# A nanobody against a Bacillota GNAT-family acetyltransferase

The target was a GNAT-family acetyltransferase from Bacillota, possibly a single domain of it, and the binder was a 124-residue nanobody.

Target sequence: MEIYEVEKRTAQLLTSLLDIWEGSVRATHHFLSDAEIDRIREYVPQALTGVKHLIVAKNDRGEPVAFMGTDLDEQGDPYPLLYMKLM

Starting nanobody: QVQLQQSGGGLVQAGGSLRLSCAASGRTSRIIITGWFRQAPGKEREFVGGIFLPIDLPTYADSVRGRFTISRDDAKATVYLQMNSLKPEDTAVYYCATQHHLFPFDSPEAYRIWGQGTQVTVSS

Computed backbone of the complex, before any changes:
Amino acid sequence: MEIYEVEKRTAQLLTSLLDIWEGSVRATHHFLSDAEIDRIREYVPQALTGVKHLIVAKNDRGEPVAFMGTDLDEQGDPYPLLYMKLM
Amino acid sequence: QVQLQQSGGGLVQAGGSLRLSCAASGRTSRIIITGWFRQAPGKEREFVGGIFLPIDLPTYADSVRGRFTISRDDAKATVYLQMNSLKPEDTAVYYCATQHHLFPFDSPEAYRIWGQGTQVTVSS
Repeated sequence: MEIYEVEKRTAQLLTSLLDIWEGSVRATHHFLSDAEIDRIREYVPQALTGVKHLIVAKNDRGEPVAFMGTDLDEQGDPYPLLYMKLM
Repeated sequence: QVQLQQSGGGLVQAGGSLRLSCAASGRTSRIIITGWFRQAPGKEREFVGGIFLPIDLPTYADSVRGRFTISRDDAKATVYLQMNSLKPEDTAVYYCATQHHLFPFDSPEAYRIWGQGTQVTVSS
């Protein structure tokens, strides 16, 4: 398992992270309908490009399996805005 | 630095309606989700519903879906919970709360700022 901060937020990376996001949400938020998840899914790339720091965990095959998007709090310290892992 | 002021609530007959308000003040632009929770005596806090503000998308727990509606007034920085077809089982203290995270929707632990609570009592 390797953890790194993303330097280039490529479309290929964002697609992989979006799949991780969707899998995690479907496993943990059963009250959300498919339509509701699809609507939020349209917003998630915007959040992934907009977070101050994007941190990814990848497996031994170099595949993303978890990520965290962070922003800064009032003191200027990082806090997680979005955290997801592959279920 | 966000504060939530709740209003509405009270006593109503079964089948009746109430509207709760959750007015936010302070630095409200970073709020991502406003959620509604309720707690009846002797029970755990229960997710009622929430609104994902960036796309104005409300969602609901199964127990209230079709009866409750969440909406917002951006000009007043206020989120509303319209409760229709009320049942005695809906009797609880209702709380609004906000978070800056995209998820989870239904975990009280993710919400940093909470309103003071509003009693809703539904009689037979």

The site on the target spanned helices (including Trp21, Glu36, Ile40 and Tyr43), loops (His29, Phe31, Leu32) and strands (Asp71, Tyr79, Leu81 to Met84). Numbering runs sequentially along each chain and follows no antibody scheme.

All structures and binding effects here were computed, and none was tested by experiment. Each variant was made from, and compared with, the best design up to that point, called the parent sequence.

## CDR2 and CDR3 across the site

The first variant combined Phe52Tyr, His101Tyr and Asp106Phe. In CDR2, Phe52 had rested on target Ile40 and Tyr43. In CDR3, His101 had met target Leu81 and hydrogen-bonded to the Pro80 backbone, while Asp106 lay against target Phe31. For binding, the set was predicted to be strongly detrimental. Tyr101 reached target Tyr79 and Phe106 reached target His29, but the hydrogen bond disappeared and Tyr52 lost target Tyr43. Binder Phe103 also left target Trp21 and Met84, suggesting that the added bulk unseated CDR3.

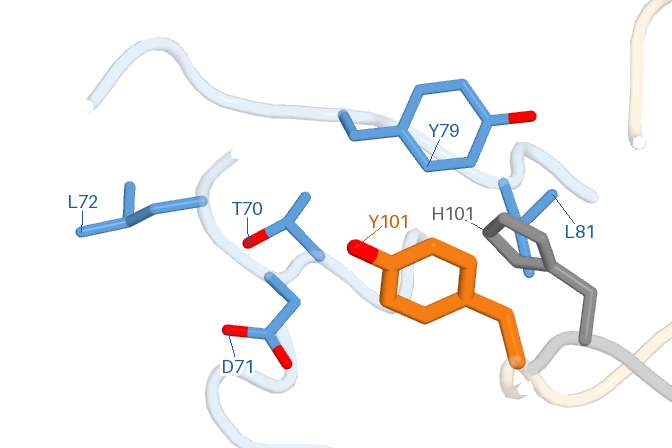
His101Tyr near target Tyr79 and Leu81, with the old binder laid onto the new pose (old side chain gray, new one orange, target residues blue). These views use one predicted model apiece and draw its polar contacts as dashes; the text counts only contacts that most of the models share.

Thr59Tyr, Phe103Ser and Asp106Leu came next. Thr59 had touched target Phe31 and Leu32 and hydrogen-bonded to Glu36. Phe103 had sat among target Trp21, Val25, His29, Leu32, Ile40 and Met84, and Asp106 beside Phe31. With these mutations in place, the modelled binding was much worse. Tyr59 lost the hydrogen bond, Leu106 stayed on target Phe31, and Ser103 only grazed target Leu82 to Met84. Removing a ring from this largely hydrophobic pocket, with nothing to replace it, probably contributed.

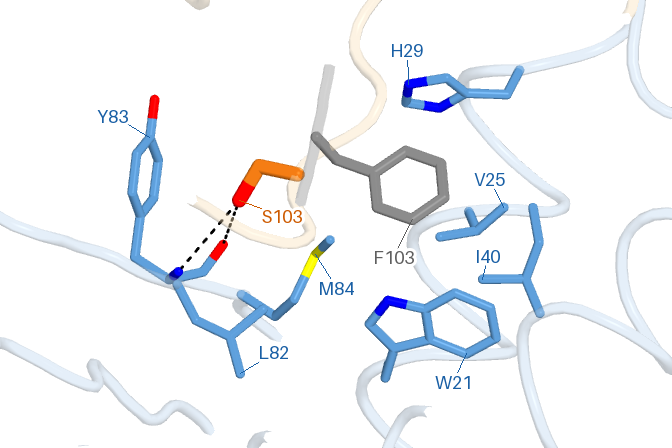
Phe103Ser with target Trp21, Val25, His29 and Met84.

Another variant carried Pro54Glu, Leu102Asn and Phe105Tyr. Pro54 and Leu102 had both leaned on target Tyr43, with Leu102 also touching Leu82 and pairing backbones with Leu81. Phe105 had contacted target His29, Phe31 and Ile40. The binder was expected to bind far less tightly, and it could not be placed reliably on the target. Polar groups may have suited these nonpolar contacts poorly.

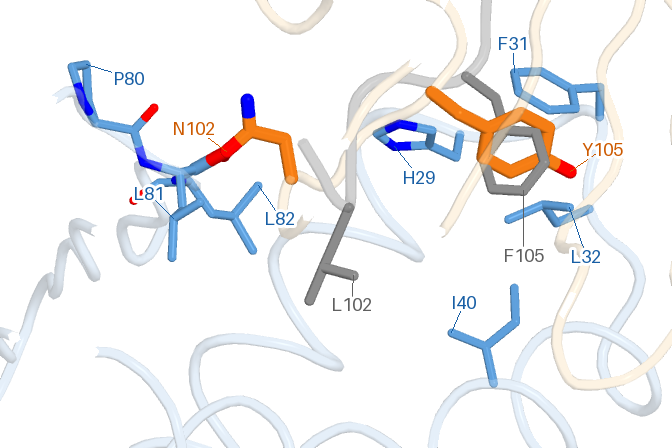
Leu102Asn and Phe105Tyr with target His29, Phe31, Ile40 and Leu82.

Leu57Glu, His100Asn and Leu102Glu altered residues that had touched, respectively, the target's Glu36–Ile40 helix face, its Tyr79, and its Tyr43 and Leu82. The predicted effect was severely detrimental, with no dependable binding geometry. Glu57 might have repelled target Glu36, and burying Glu102 would be costly, but neither was tested alone.

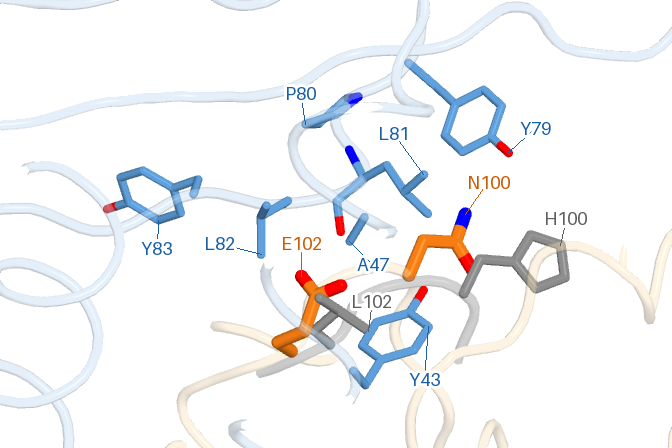
Leu102Glu and His100Asn with target Tyr43, Tyr79 and Leu82.

Gln99Lys, His101Asn and Phe103Gly all fell in CDR3. Gln99 had made no lasting contact, His101 had bonded to the target's Pro80 backbone, and Phe103 had occupied the pocket by target Trp21. With them, the binder plausibly bound much worse, according to the model. Its pose shifted, Lys99 and Gly103 stayed clear of the target, and Asn101 kept only target Leu81. An unfilled pocket was again a likely factor.

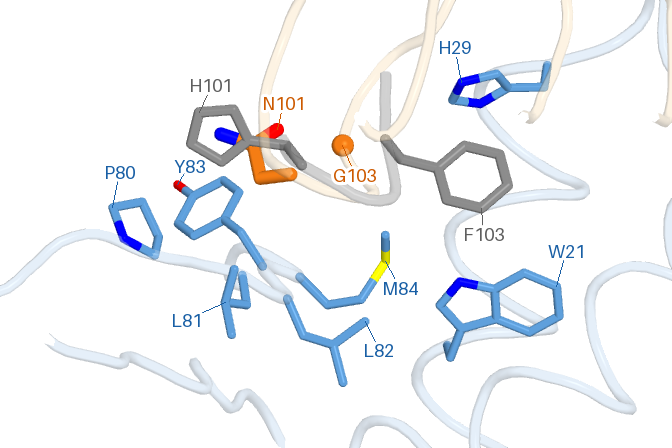
Phe103Gly and His101Asn with target Trp21, His29, Leu81 and Met84.

Leu57Ile, Asp106Tyr and Arg112Lys followed. Leu57 had lain along target Glu36, Arg39 and Ile40, Asp106 had met target Phe31, and Arg112 had brushed target Tyr79. Binding was expected to be far weaker. The complex was too uncertain to show new contacts, leaving the cause unexplained.

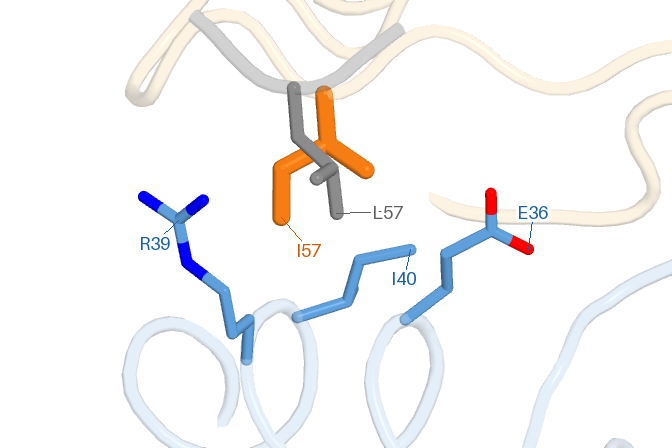
Leu57Ile with target Glu36, Arg39 and Ile40.

## The target's strands and Leu32 loop

Phe52Val, His100Arg and His101Asn replaced the binder's contacts with target Ile40 and Tyr43, with Tyr79, and with Pro80 and Leu81, respectively. In the prediction they were beneficial, and the variant became the parent sequence. Arg100 formed salt bridges with target Asp71 and Asp77 while lying against Tyr79 and Leu81. Val52 made no stable contact and Asn101 only light ones. A long cationic side chain plausibly suited this acidic, partly aromatic patch, although the credit belonged to the group.

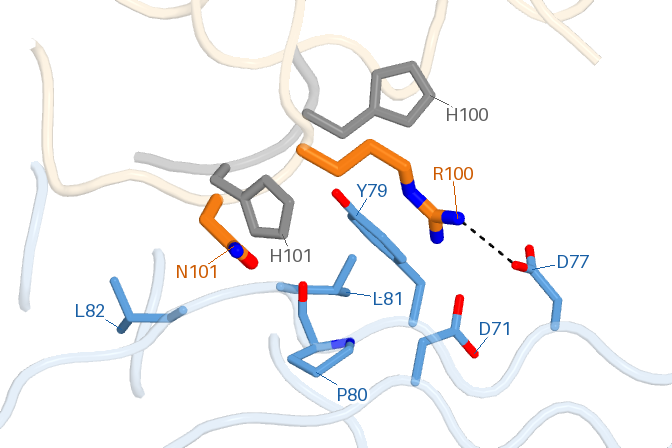
His100Arg and His101Asn with target Asp71, Asp77, Tyr79 and Leu81.

Thr59Ile was tried alone, where the threonine had touched target Leu32 and hydrogen-bonded to Glu36. With it in place, predicted binding improved, and it was carried forward. Ile59 kept the Leu32 contact without the hydrogen bond, so a larger aliphatic group apparently mattered more here. Elsewhere, binder Asn101 gained a hydrogen bond to the target's Leu82 backbone and the Leu102 backbone gained one to target Trp21, while Arg100 lost its bridge to target Asp71.

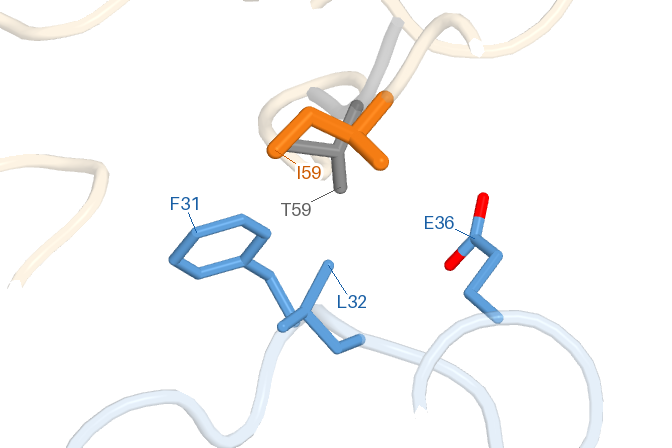
Thr59Ile with target Phe31, Leu32 and Glu36.

## The CDR3 tip and the interface rim

Leu57Met was combined with Phe103Gly and Pro104Phe. In this parent sequence, Leu57 had touched target Glu36 and Ile40, Phe103 had met target Ser24, Val25, His29 and Met84, and Pro104 had skimmed His29. The binder was expected to bind about as tightly, so the parent sequence stayed. Met57 added target Arg39. Phe104 settled against target Tyr83 and Met84, its backbone hydrogen-bonding to His29. The new ring seemingly compensated for the one removed next door.

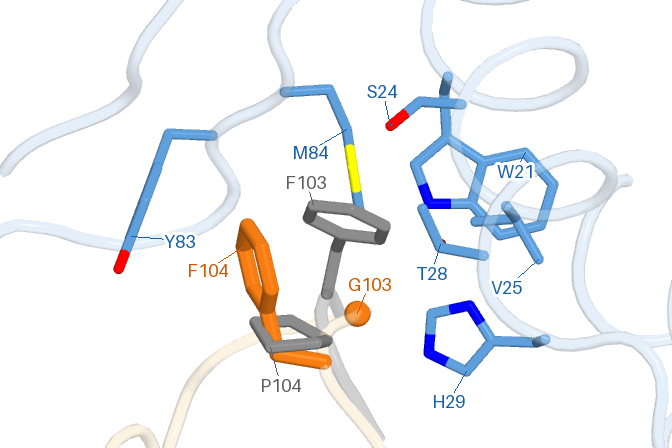
Phe103Gly and Pro104Phe with target Val25, His29, Tyr83 and Met84.

Leu57Met was then made alone, at the same contact with target Glu36 and Ile40. It was computed to be neutral and was not kept. Methionine again reached target Arg39, but seemed to cover the helix no more usefully than leucine.

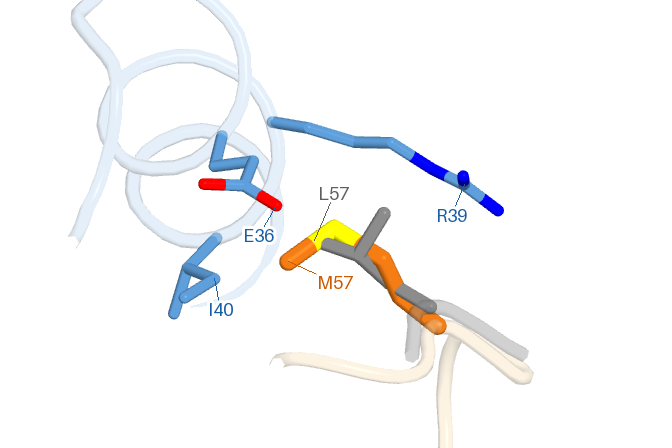
Leu57Met with target Glu36, Arg39 and Ile40.

Phe103Gly and Pro104Phe returned alongside Ile33Val in CDR1. Ile33 had no persistent target contact, while Phe103 and Pro104 had sat by target His29. With all three in place, modelled binding was better, and this became the parent sequence. Phe104 again met target Tyr83, Met84 and His29, while Val33 remained out of contact. Glycine may have given the loop freedom to present the new ring, but the contacts did not explain why this combination outdid the one with Met57.

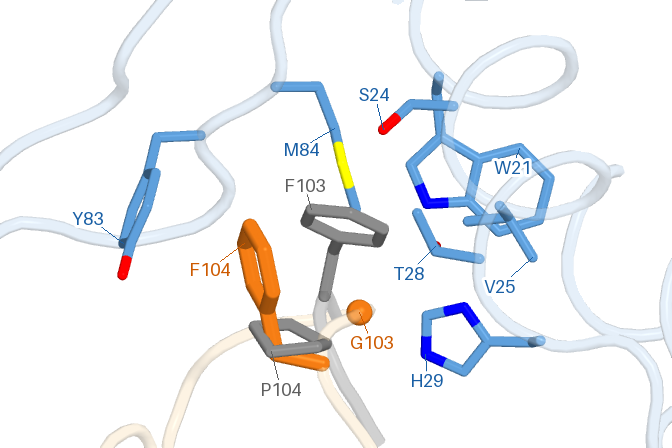
Phe103Gly and Pro104Phe with target His29, Tyr83 and Met84.

The next variant held Leu57Met, Pro58Ala and Arg112Tyr. Leu57 had contacted target Glu36 and Ile40, Pro58 had grazed Glu36, and Arg112 now rested on target Tyr79. It was expected to bind just as tightly and was set aside. Met57 gained target Arg39, Ala58 remained marginal and Tyr112 lost contact, changes that were either minor or offsetting.

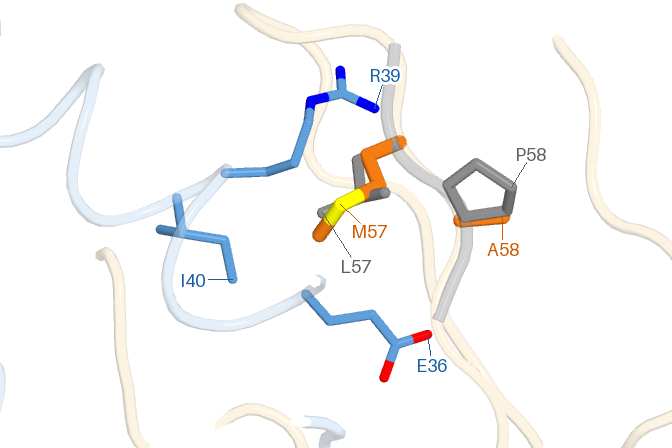
Leu57Met and Pro58Ala with target Glu36, Arg39 and Ile40.

Leu57Met, over target Glu36 and Ile40, was repeated alone in this parent sequence. Its predicted effect was neutral. The added contact with target Arg39 again brought no evident benefit, and leucine stayed.

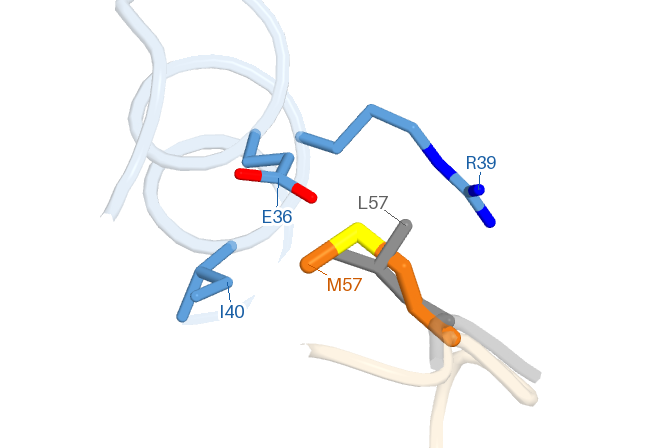
Leu57Met beside target Glu36, Arg39 and Ile40.

Arg112Tyr alone replaced the CDR3 arginine lying against target Tyr79. With it, the binder plausibly bound the same, by the model's estimate, and arginine was retained. Tyr112 held no steady contact, implying that this peripheral interaction was worth little.

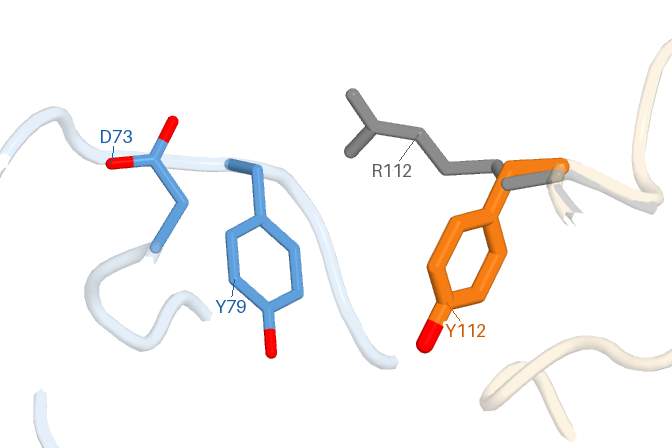
Arg112Tyr with target Asp73 and Tyr79.

## Around target Tyr43 and its flanks

Arg30Tyr, Pro54Tyr and Phe105Gly spanned all three CDRs. Arg30 had hydrogen-bonded to the target's Leu72 backbone, Pro54 had met target Tyr43, and Phe105 had lain against target His29, Leu32 and Ile40. The binder was expected to bind far less tightly, and no trustworthy complex emerged. Losing the Phe105 ring was one plausible cause among the three.

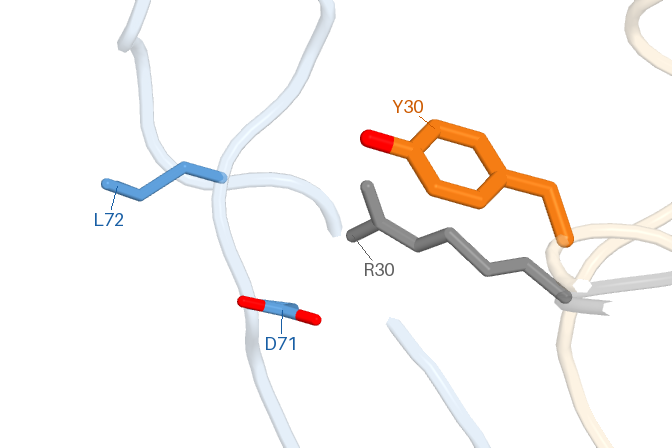
Arg30Tyr with target Asp71 and Leu72, the variant laid onto the earlier design's pose.

Pro54Ile, Asn101Arg and Leu102Glu were made together. Pro54 had touched target Tyr43, Asn101 had met target Leu82 and bonded to the Tyr83 backbone, and Leu102 had nestled among target Tyr43, Val44 and Leu82. The prediction was strongly detrimental, with the binder's position unresolved. As in the earlier variants with a polar residue at 102, a mismatch with nonpolar surroundings may have contributed.

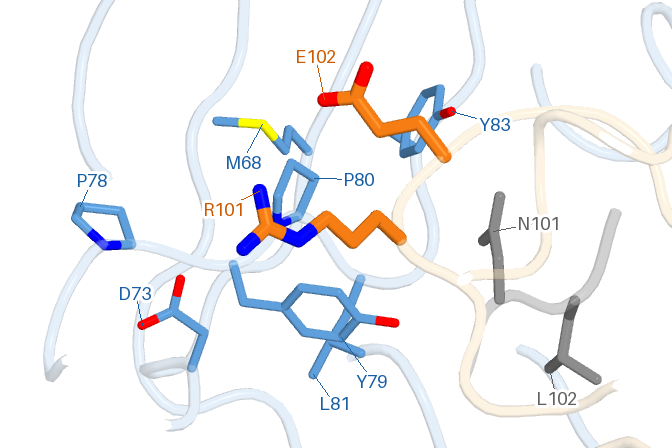
Leu102Glu and Asn101Arg with target Tyr79, Leu81 and Tyr83, the variant laid onto the earlier design's pose.

Pro58Ala alone changed a residue that had only skimmed target Glu36. With it in place, predicted binding was about the same, and it was not adopted. Alanine made equally faint contact, suggesting that the proline ring was dispensable.

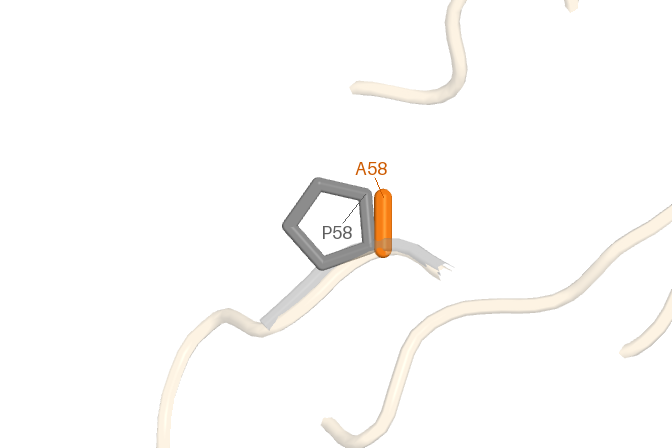
Pro58Ala, with no target residue close enough to be drawn.

Leu102Phe enlarged the side chain sitting among target Tyr43, Val44 and Leu82. The binder was expected to bind less tightly, so leucine remained. Phe102 kept the backbone hydrogen bond to target Trp21 but traded Val44 for Ala47, and binder Arg30 lost its bond to target Leu72. The ring probably fitted the recess less well, despite being hydrophobic.

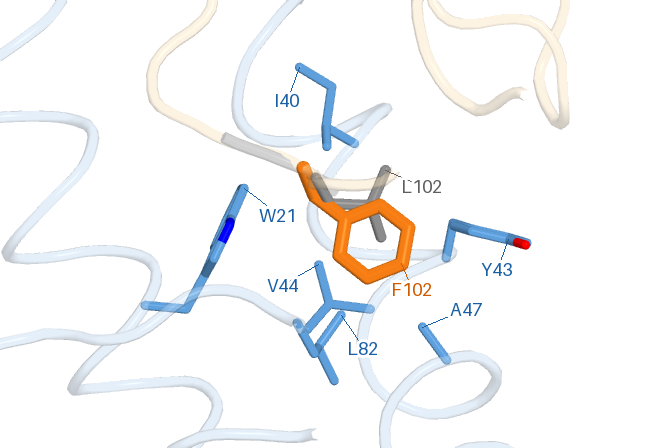
Leu102Phe with target Trp21, Tyr43, Val44, Ala47 and Leu82.

## The whole interface

The best design carried Ile33Val, Phe52Val, Thr59Ile, His100Arg, His101Asn, Phe103Gly and Pro104Phe. It was predicted to bind far better than the starting nanobody, with a confidently modelled interface.

Final nanobody: QVQLQQSGGGLVQAGGSLRLSCAASGRTSRIIVTGWFRQAPGKEREFVGGIVLPIDLPIYADSVRGRFTISRDDAKATVYLQMNSLKPEDTAVYYCATQRNLGFFDSPEAYRIWGQGTQVTVSS

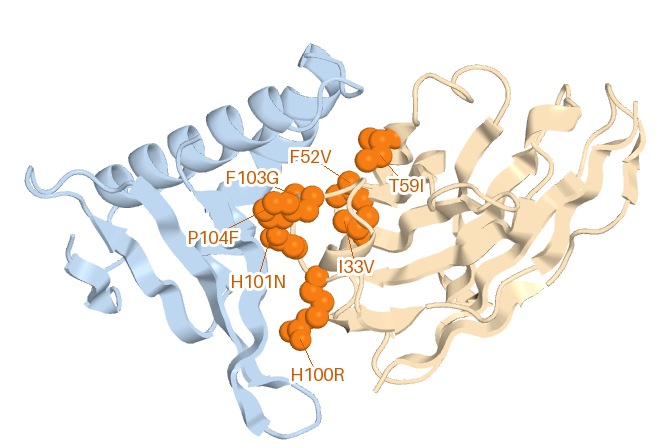
The final complex, with the target pale blue, the binder pale orange and side chains that differ from the start as orange spheres.

The predictions favored a hydrophobic CDR3 core: leucine at 102 against target Tyr43, Val44 and Leu82, Phe104 beside Gly103 against target Tyr83 and Met84, and Phe105 against target His29, Leu32 and Ile40. On the CDR2 side, they favored isoleucine over threonine at 59, next to target Leu32, and accepted leucine or methionine at 57. Binder Pro54 and Ile55 covered target Tyr43.

Polar contacts framed this core. In the final model, binder Arg100 paired with target Asp71 and framework Arg65 with target Glu36, while binder Arg30 and Asn101 bonded to the target's backbone. Binder positions 58 and 112 tolerated Ala and Tyr, respectively.

The predictions argued against phenylalanine at 102. Less certainly, because these mutations came only in groups, they also disfavored polar residues at 102, replacing Pro54 or Phe105, bulky residues at 106, and removing Phe103 without supplying a neighboring ring.